The starting design is a 75-residue minibinder directed at a DUF3558 domain-containing protein from Nonomuraea. All structures and binding effects described here are computed, not measured.

Target sequence, possibly a single domain: MAAAIGMSACAGKAPEKVDTSPLSTAYAPPFICNYVPKAAVEQMTGVRDPLATGSLNPAVKDRPAIGACSIFQNSGDKPSILRITLDTAGSPGQINEQLQDGSKPLPPIVPDGVGYYVKDTNMETRVGSVLVRGKERLGIELVRGVKGRDNEADVVALMKLIAPKLIVGTGTPPPETKD

Starting design: MEKEYELILINEKGKKEKFYAALFEEPDGKKMYIALSEDETKAYEITIDKGKVIRRDLSTGKISNLKLVEEIEID

Co-folded model of the target and the binder:
Amino acid sequence: MAAAIGMSACAGKAPEKVDTSPLSTAYAPPFICNYVPKAAVEQMTGVRDPLATGSLNPAVKDRPAIGACSIFQNSGDKPSILRITLDTAGSPGQINEQLQDGSKPLPPIVPDGVGYYVKDTNMETRVGSVLVRGKERLGIELVRGVKGRDNEADVVALMKLIAPKLIVGTGTPPPETKD
Amino acid sequence: MEKEYELILINEKGKKEKFYAALFEEPDGKKMYIALSEDETKAYEITIDKGKVIRRDLSTGKISNLKLVEEIEID
Repeated sequence: MAAAIGMSACAGKAPEKVDTSPLSTAYAPPFICNYVPKAAVEQMTGVRDPLATGSLNPAVKDRPAIGACSIFQNSGDKPSILRITLDTAGSPGQINEQLQDGSKPLPPIVPDGVGYYVKDTNMETRVGSVLVRGKERLGIELVRGVKGRDNEADVVALMKLIAPKLIVGTGTPPPETKD
Repeated sequence: MEKEYELILINEKGKKEKFYAALFEEPDGKKMYIALSEDETKAYEITIDKGKVIRRDLSTGKISNLKLVEEIEID
């Protein structure tokens, strides 16, 4: 009987105040996909010990940046909660189109970087963000955040944490440098 | 460095296309890749499930159906 109450009743009852503190700025282990602080993921998604697959491979000598990190709840159907992508097919034009469509600009995060973030109009806690520097593109999709947190601020903060490690700029930037 | 692949697919016009790719998810025998076109101007999410290939353009969101020819592990 106690187990049923702990599993069912607690799951159906909202907790008291949600932790609304800003996402931690500490870049410290443990990391998910080698680059994403686990504590930040747990804070912004409300999921302890999330499951993750994939890898993020920043550019190195003669190899372009590439990767994806898929992060899931660790129970039930294990739905997606956060996805991070890295590639080298980005362009400032993509960013400019999103800003014209009403997405918000990212603050300065990496030198010569431009980006956006946007909250989904239909999904309460869903926020996407893309940062581009030259051709290097880093995407963050918060698929399911915590109701009551500032999910946009969480995504921007995560971009600030991981972009300096993933957008490393090993080559000459493309000539497209503007909004 | 994680495992990377060269993917060789046949597009809807019957033409071969090559991709530089990284595997990121393998649910239930399905493989999901982040992929760059050979000229590195396009990036895609590619899902391969029992030989069926779905490709989503990461810039536009457009979805295409392709056919798998080969997955070649690099390294």

The binder lays several strands against strands of the target. Its Tyr20, Ala22, Ile34 and Leu36 gather around target Ile66, while its Phe24 rests on target Ala68 and Arg83 and forms backbone hydrogen bonds with target Thr53 and Gly54. Salt bridges to target Arg63 and Arg83 accompany this largely nonpolar patch.

## Candidate 1: Leu36Tyr and Leu58Trp

Binder Leu36, on the third strand, sits against target Pro64, Ile66 and Thr88, while binder Leu58, in a loop, grazes target Asp87, Gln94 and Arg137. With both swapped for aromatics, the candidate comes out far behind in the prediction. It has no reliable bound arrangement. Crowding is plausible, but neither swap can be singled out.

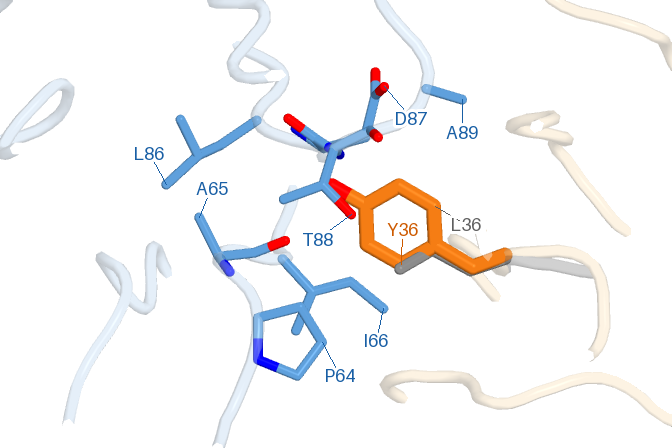
Leu36Tyr is overlaid on the earlier pose near target Pro64, Ile66 and Thr88, with the old side chain gray, the new one orange and target residues blue. These views use one predicted model apiece and draw its polar contacts as dashes; some don't hold up in repeat predictions, and the text doesn't count them.

## Candidate 2: Leu36Ala

Leu36Ala trims the side chain touching target Pro64, Ile66 and Thr88 to a methyl group. Predicted affinity decreases sharply, and the starting design remains the current lead. The binder cannot be placed with confidence, which suggests that alanine leaves too little nonpolar surface to cover this patch.

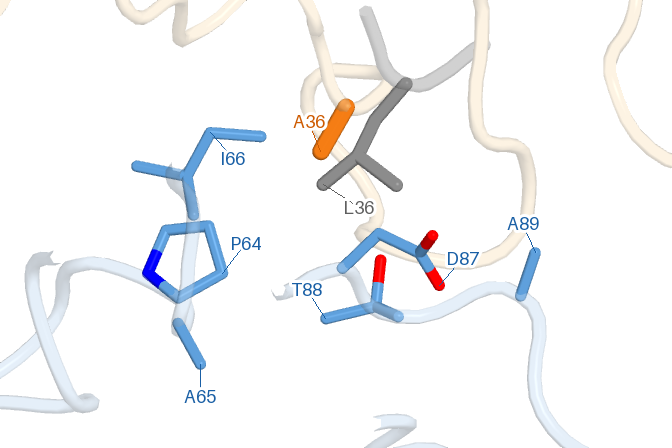
Leu36Ala is shown beside target Pro64, Ile66, Asp87 and Thr88.

## Candidate 3: Tyr5Phe and Leu36Met

Tyr5Phe alters a first-strand residue with no lasting target contact, and Leu36Met replaces the leucine on target Pro64, Ile66 and Thr88. The pair is predicted to be harmless but offers no gain and is not kept. Binder Phe5 still makes no regular contact, while Met36 retains the leucine's partners and adds target Asp87. Flexible, nonpolar methionine appears to be an adequate substitute.

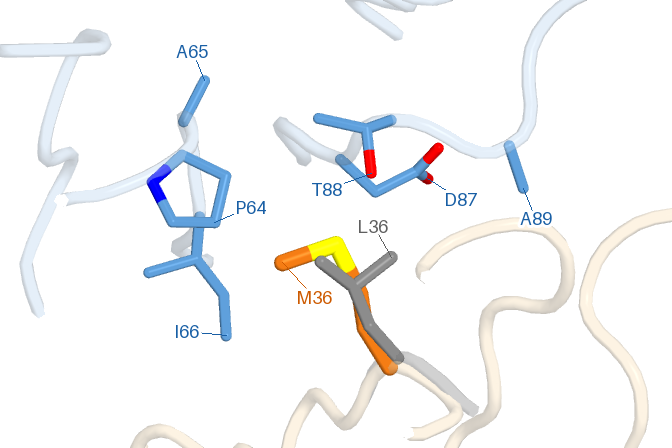
Leu36Met is shown with target Pro64, Ile66, Asp87 and Thr88.

## Candidate 4: Ala22Gln and Leu36Lys

These swaps put polar side chains at second-strand Ala22 and at Leu36, binder residues that both touch target Ile66. The result is a poorer predicted binder than the current lead. Its Gln22 only brushes target Ile66, and its Lys36 hydrogen-bonds to target Thr88. The binder shifts, gaining contacts with target Phe72, Thr85 and Arg137 but losing its Glu4 salt bridge and the hold of its Tyr20 on target Pro64 and Ile66. Polar groups probably suit this patch poorly, though the two effects are not separated.

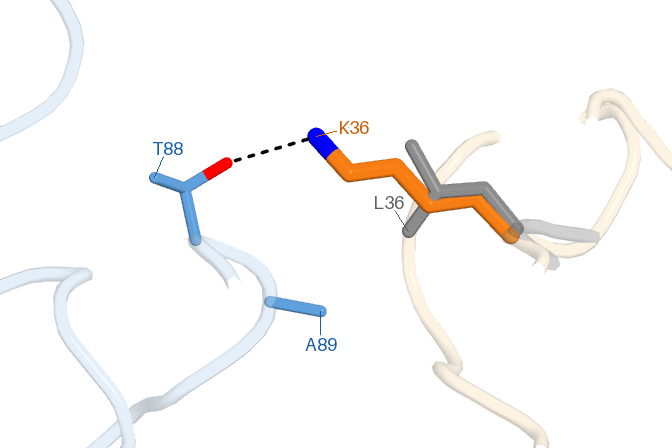
Leu36Lys is shown near target Thr88 and Ala89, with the old binder overlaid on the new pose.

## Candidate 5: Ile34Phe

Binder Ile34, on the third strand, lies over target Ile66, Gly67 and Ala68. Swapping it for phenylalanine is predicted to be very harmful. No dependable pose emerges. Glycine and alanine let a partner approach the target backbone closely, so a large ring may hold the two surfaces apart.

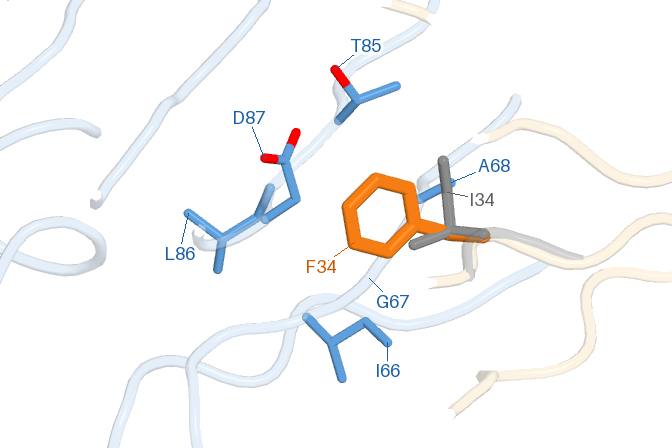
Ile34Phe is overlaid on the earlier pose beside target Ile66, Gly67, Ala68 and Thr85.

## Candidate 6: Ala22Met and Phe24Arg

On the second strand, Ala22Met enlarges a residue touching target Ile66, and Phe24Arg replaces the ring on target Ala68 and Arg83. This candidate is a much poorer predicted binder, leaving the starting design in the lead. Its placement is too uncertain to assign contacts. Losing the ring and bringing positive charge near target Arg83 could explain this, although the methionine may contribute.

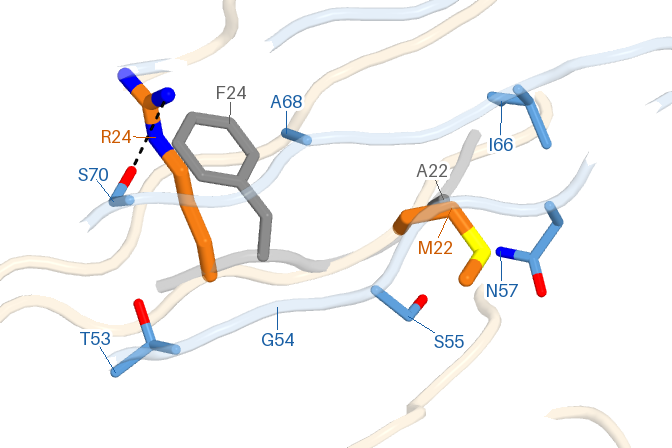
Phe24Arg and Ala22Met are shown with target Thr53, Gly54, Ile66 and Ala68.

## Candidate 7: Glu4Phe

Glu4Phe replaces a first-strand glutamate that forms a salt bridge with target Arg63. Predicted affinity increases greatly, and this candidate becomes the current lead. The new ring lies against target Asn57, Arg63 and Ile66, probably burying enough surface to outweigh an exposed charge pair.

Contacts also change farther away. Binder Glu25 gives up target Ser70, Phe72 and Arg83 for a backbone hydrogen bond to target Thr53, and binder Glu26 and Pro27 settle on target Phe72. Part of the gain may come from this adjustment.

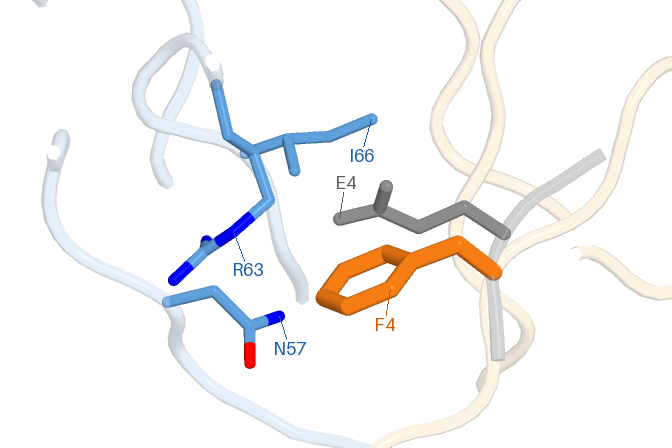
Glu4Phe is shown with target Asn57, Arg63 and Ile66.

## Candidate 8: Leu36Val

In the current lead, binder Leu36 touches target Pro64, Ile66 and Asp87. Shortening it to valine leaves predicted affinity essentially unchanged, so leucine stays. Valine reaches only target Ile66. Given the earlier alanine result, nonpolar contact with that residue may be this position's main contribution.

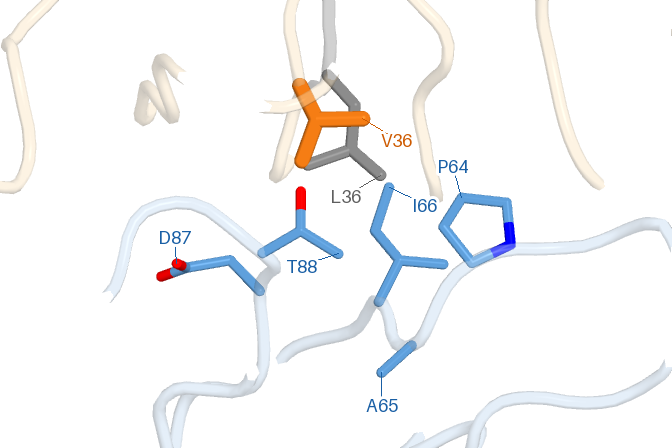
Leu36Val is shown near target Pro64, Ile66 and Asp87.

## Candidate 9: Phe24Tyr

Phe24Tyr adds a hydroxyl to the binder ring that now rests on target Ala68 and Ser70. The candidate comes out ahead in the prediction and becomes the current lead. Tyrosine keeps the same partners, so the contacts do not explain the gain. Its hydroxyl may simply suit the partly polar surroundings.

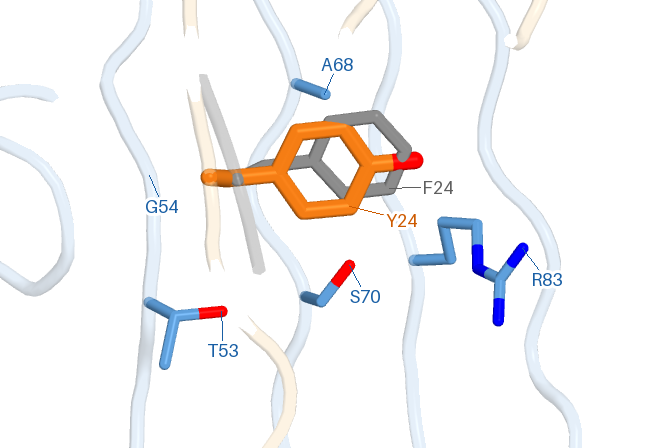
Phe24Tyr is shown among target Thr53, Gly54, Ala68, Ser70 and Arg83.

## Candidate 10: Glu2Asp

Binder Glu2, in the N-terminal loop, leans on target Ser55, and Glu2Asp shortens it while preserving its charge. The candidate comes out level in the prediction and is not kept. Aspartate only grazes target Asn57, suggesting that the original contact contributes little.

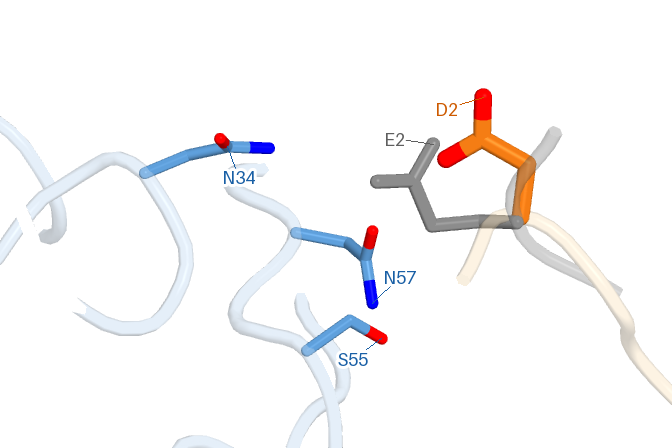
Glu2Asp is shown with target Asn34, Ser55 and Asn57.

## Candidate 11: Phe4Trp and Ala21Ser

Phe4Trp enlarges the ring on target Asn57, Arg63 and Ile66, while Ala21Ser changes a second-strand residue that just reaches target Ile66. Together they are predicted to be harmful. Tryptophan trades target Asn57 for Pro64, and serine remains marginal. Binder Tyr20, Glu26 and Ile34 lose contacts with target Arg63, Arg83 and Thr85, respectively. The larger ring may disturb the binder's seating, but an effect of the serine cannot be excluded.

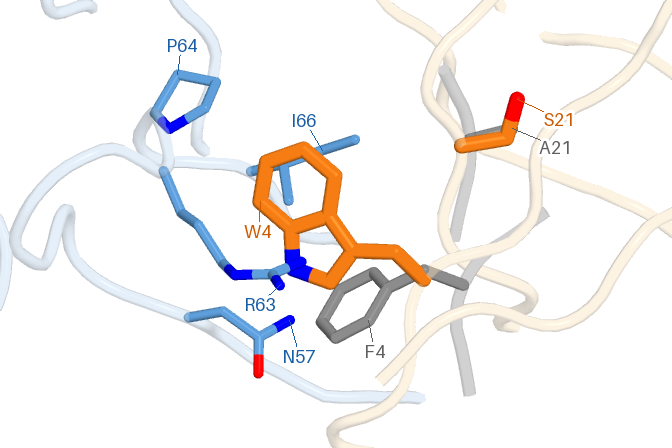
Phe4Trp and Ala21Ser are shown with target Asn57, Arg63, Pro64 and Ile66.

## Candidate 12: Ile34Thr and Leu36Val

Both swaps shrink third-strand binder residues: Ile34 covers target Ile66, Gly67, Ala68 and Thr85, and Leu36 meets target Pro64, Ile66 and Asp87. Predicted affinity decreases steeply. Threonine retains only target Gly67 and valine only target Ile66, while hydrogen bonds around binder Tyr24 and Glu25 rearrange. Because Leu36Val alone is tolerated, the smaller, more polar threonine is the likelier cause, perhaps compounded by shrinking both neighbors.

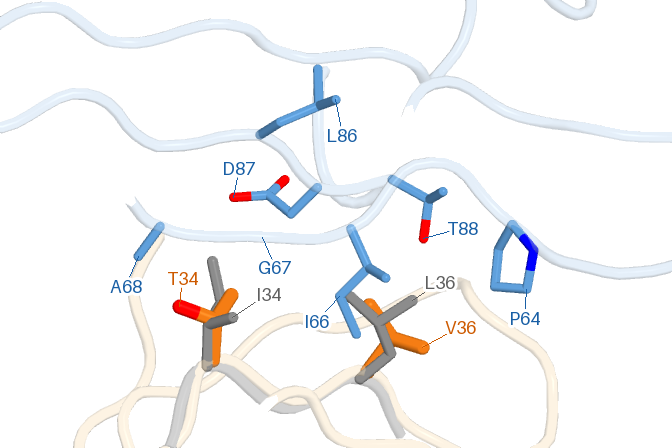
Ile34Thr and Leu36Val are shown beside target Pro64, Ile66, Gly67, Ala68 and Asp87.

## Candidate 13: Glu2Ser

Glu2Ser removes the charge from the binder loop residue touching target Ser55. The swap is predicted to be harmless, without benefit, and the current lead stands. Serine forms a hydrogen bond with target Asn57, which probably offers little over bonding to water.

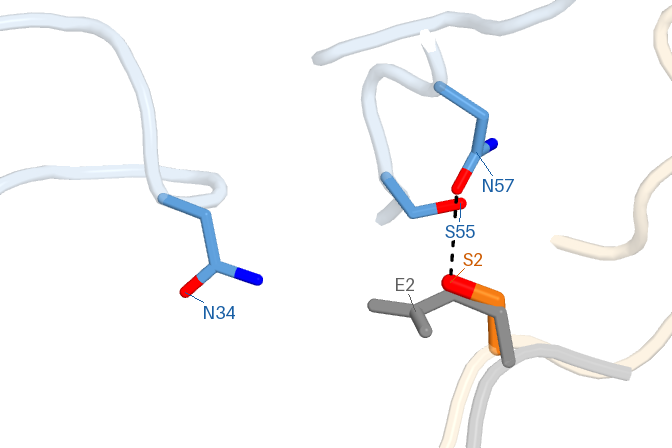
Glu2Ser is shown near target Asn34, Ser55 and Asn57.

## Candidate 14: Ala22Leu and Glu25His

On the binder's second strand, Ala22 touches target Ile66, and Glu25 makes a backbone hydrogen bond to target Thr53. Swapping them for leucine and histidine gives a better predicted binder, which becomes the current lead. Leucine covers target Ile66 and Gly67, and histidine rests on target Thr53 and Phe72. Binder Tyr24 gains backbone hydrogen bonds to target Thr53 and Gly54 but leaves target Ser70, while binder Phe4 leaves target Asn57 and Ile66. Fuller packing and better backbone pairing plausibly outweigh these losses, though neither swap can take sole credit.

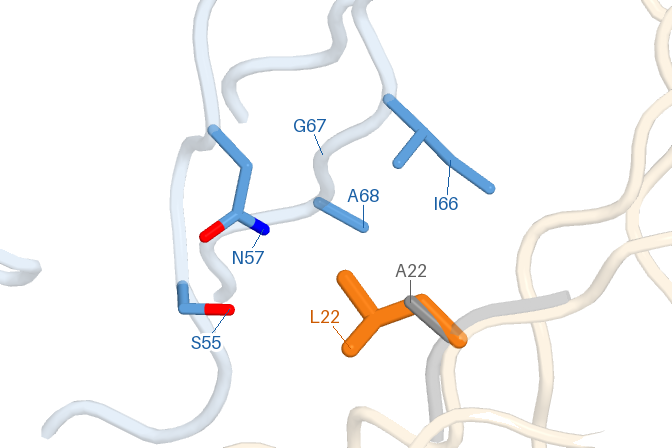
Ala22Leu is shown with target Ser55, Asn57, Ile66, Gly67 and Ala68.

## Candidate 15: His25Phe

His25Phe places a larger, nonpolar ring where the binder's histidine meets target Thr53 and Phe72. The candidate falls far behind in the prediction and has no trustworthy pose. Since glutamate and histidine are both accommodated, this site may need a polar side chain or lack room for phenylalanine.

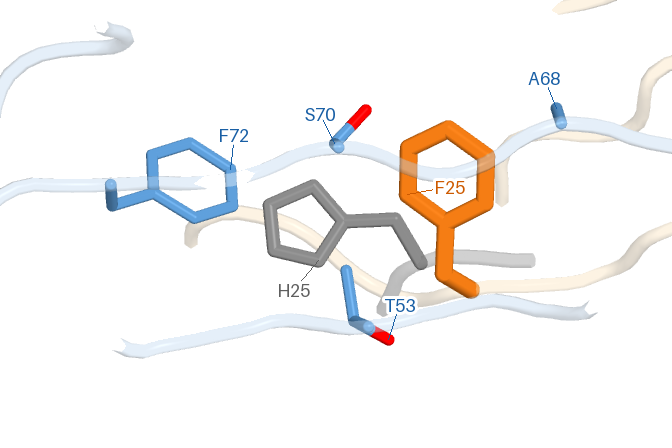
His25Phe is overlaid on the earlier pose near target Thr53, Ala68, Ser70 and Phe72.

## Candidate 16: Ala43Val and Asn65Asp

Ala43Val enlarges a fourth-strand residue touching target Asp87, and Asn65Asp adds charge at a sixth-strand position without persistent target contact. The pair is predicted to be strongly harmful and is not kept. Valine touches target Asp87 and Ala89, aspartate makes no regular contact, and binder Phe4 regains target Asn57. These contacts do not account for the decline, and either swap could be responsible.

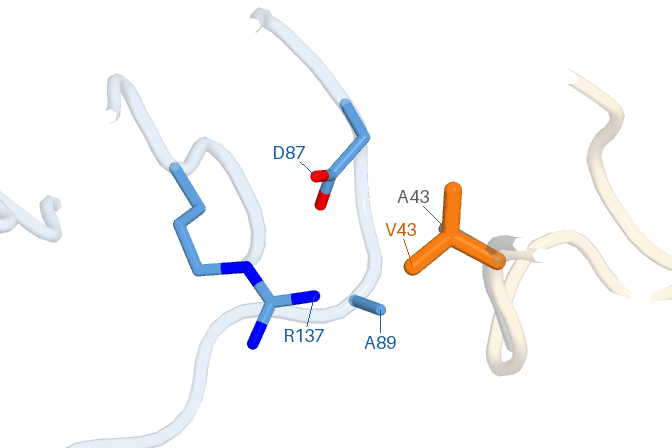
Ala43Val is shown with target Asp87, Ala89 and Arg137.

## Final design and target preferences

The best design is candidate 14, which carries Glu4Phe, Ala22Leu, Phe24Tyr and Glu25His. It is a far better predicted binder than the start, with a confidently modelled interface.

Final sequence: MEKFYELILINEKGKKEKFYALLYHEPDGKKMYIALSEDETKAYEITIDKGKVIRRDLSTGKISNLKLVEEIEID

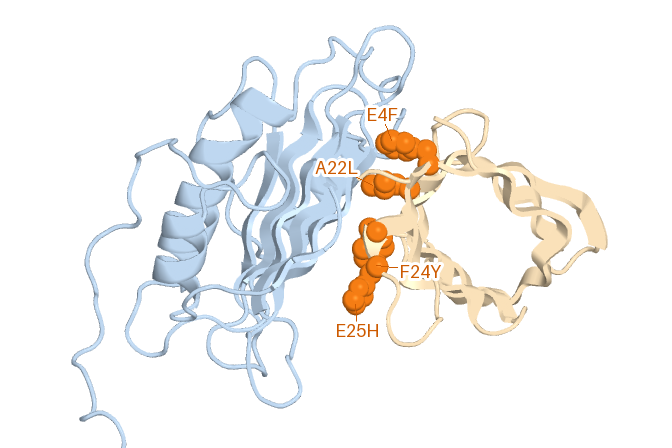
The final complex is shown with the target pale blue, the binder pale orange and side chains that differ from the start as orange spheres.

The predictions favor a nonpolar cluster around target Ile66, supplied by binder Tyr20, Leu22, Ile34 and Leu36. Position 34 fares best with isoleucine among the residues tried, while position 36 accepts leucine, methionine or valine. Nearby, they favor phenylalanine at binder position 4, although its contacts recede in the final design. Beside target Thr53 and Gly54, they favor tyrosine at binder position 24 and a polar residue such as histidine at 25. Binder Glu40 and Ser59 add polar links to target Lys135 and Arg137, and binder position 2 is permissive.

The predictions argue against alanine at binder position 36 and phenylalanine at 34 or 25. Paired swaps also caution, less conclusively, against polar side chains at 22, 34 and 36, arginine at 24, tryptophan at 4, tyrosine at 36 and valine at 43. Overall, they favor medium-sized aliphatic side chains over the target's Ile66 to Ala68 stretch, with aromatic and polar groups around it.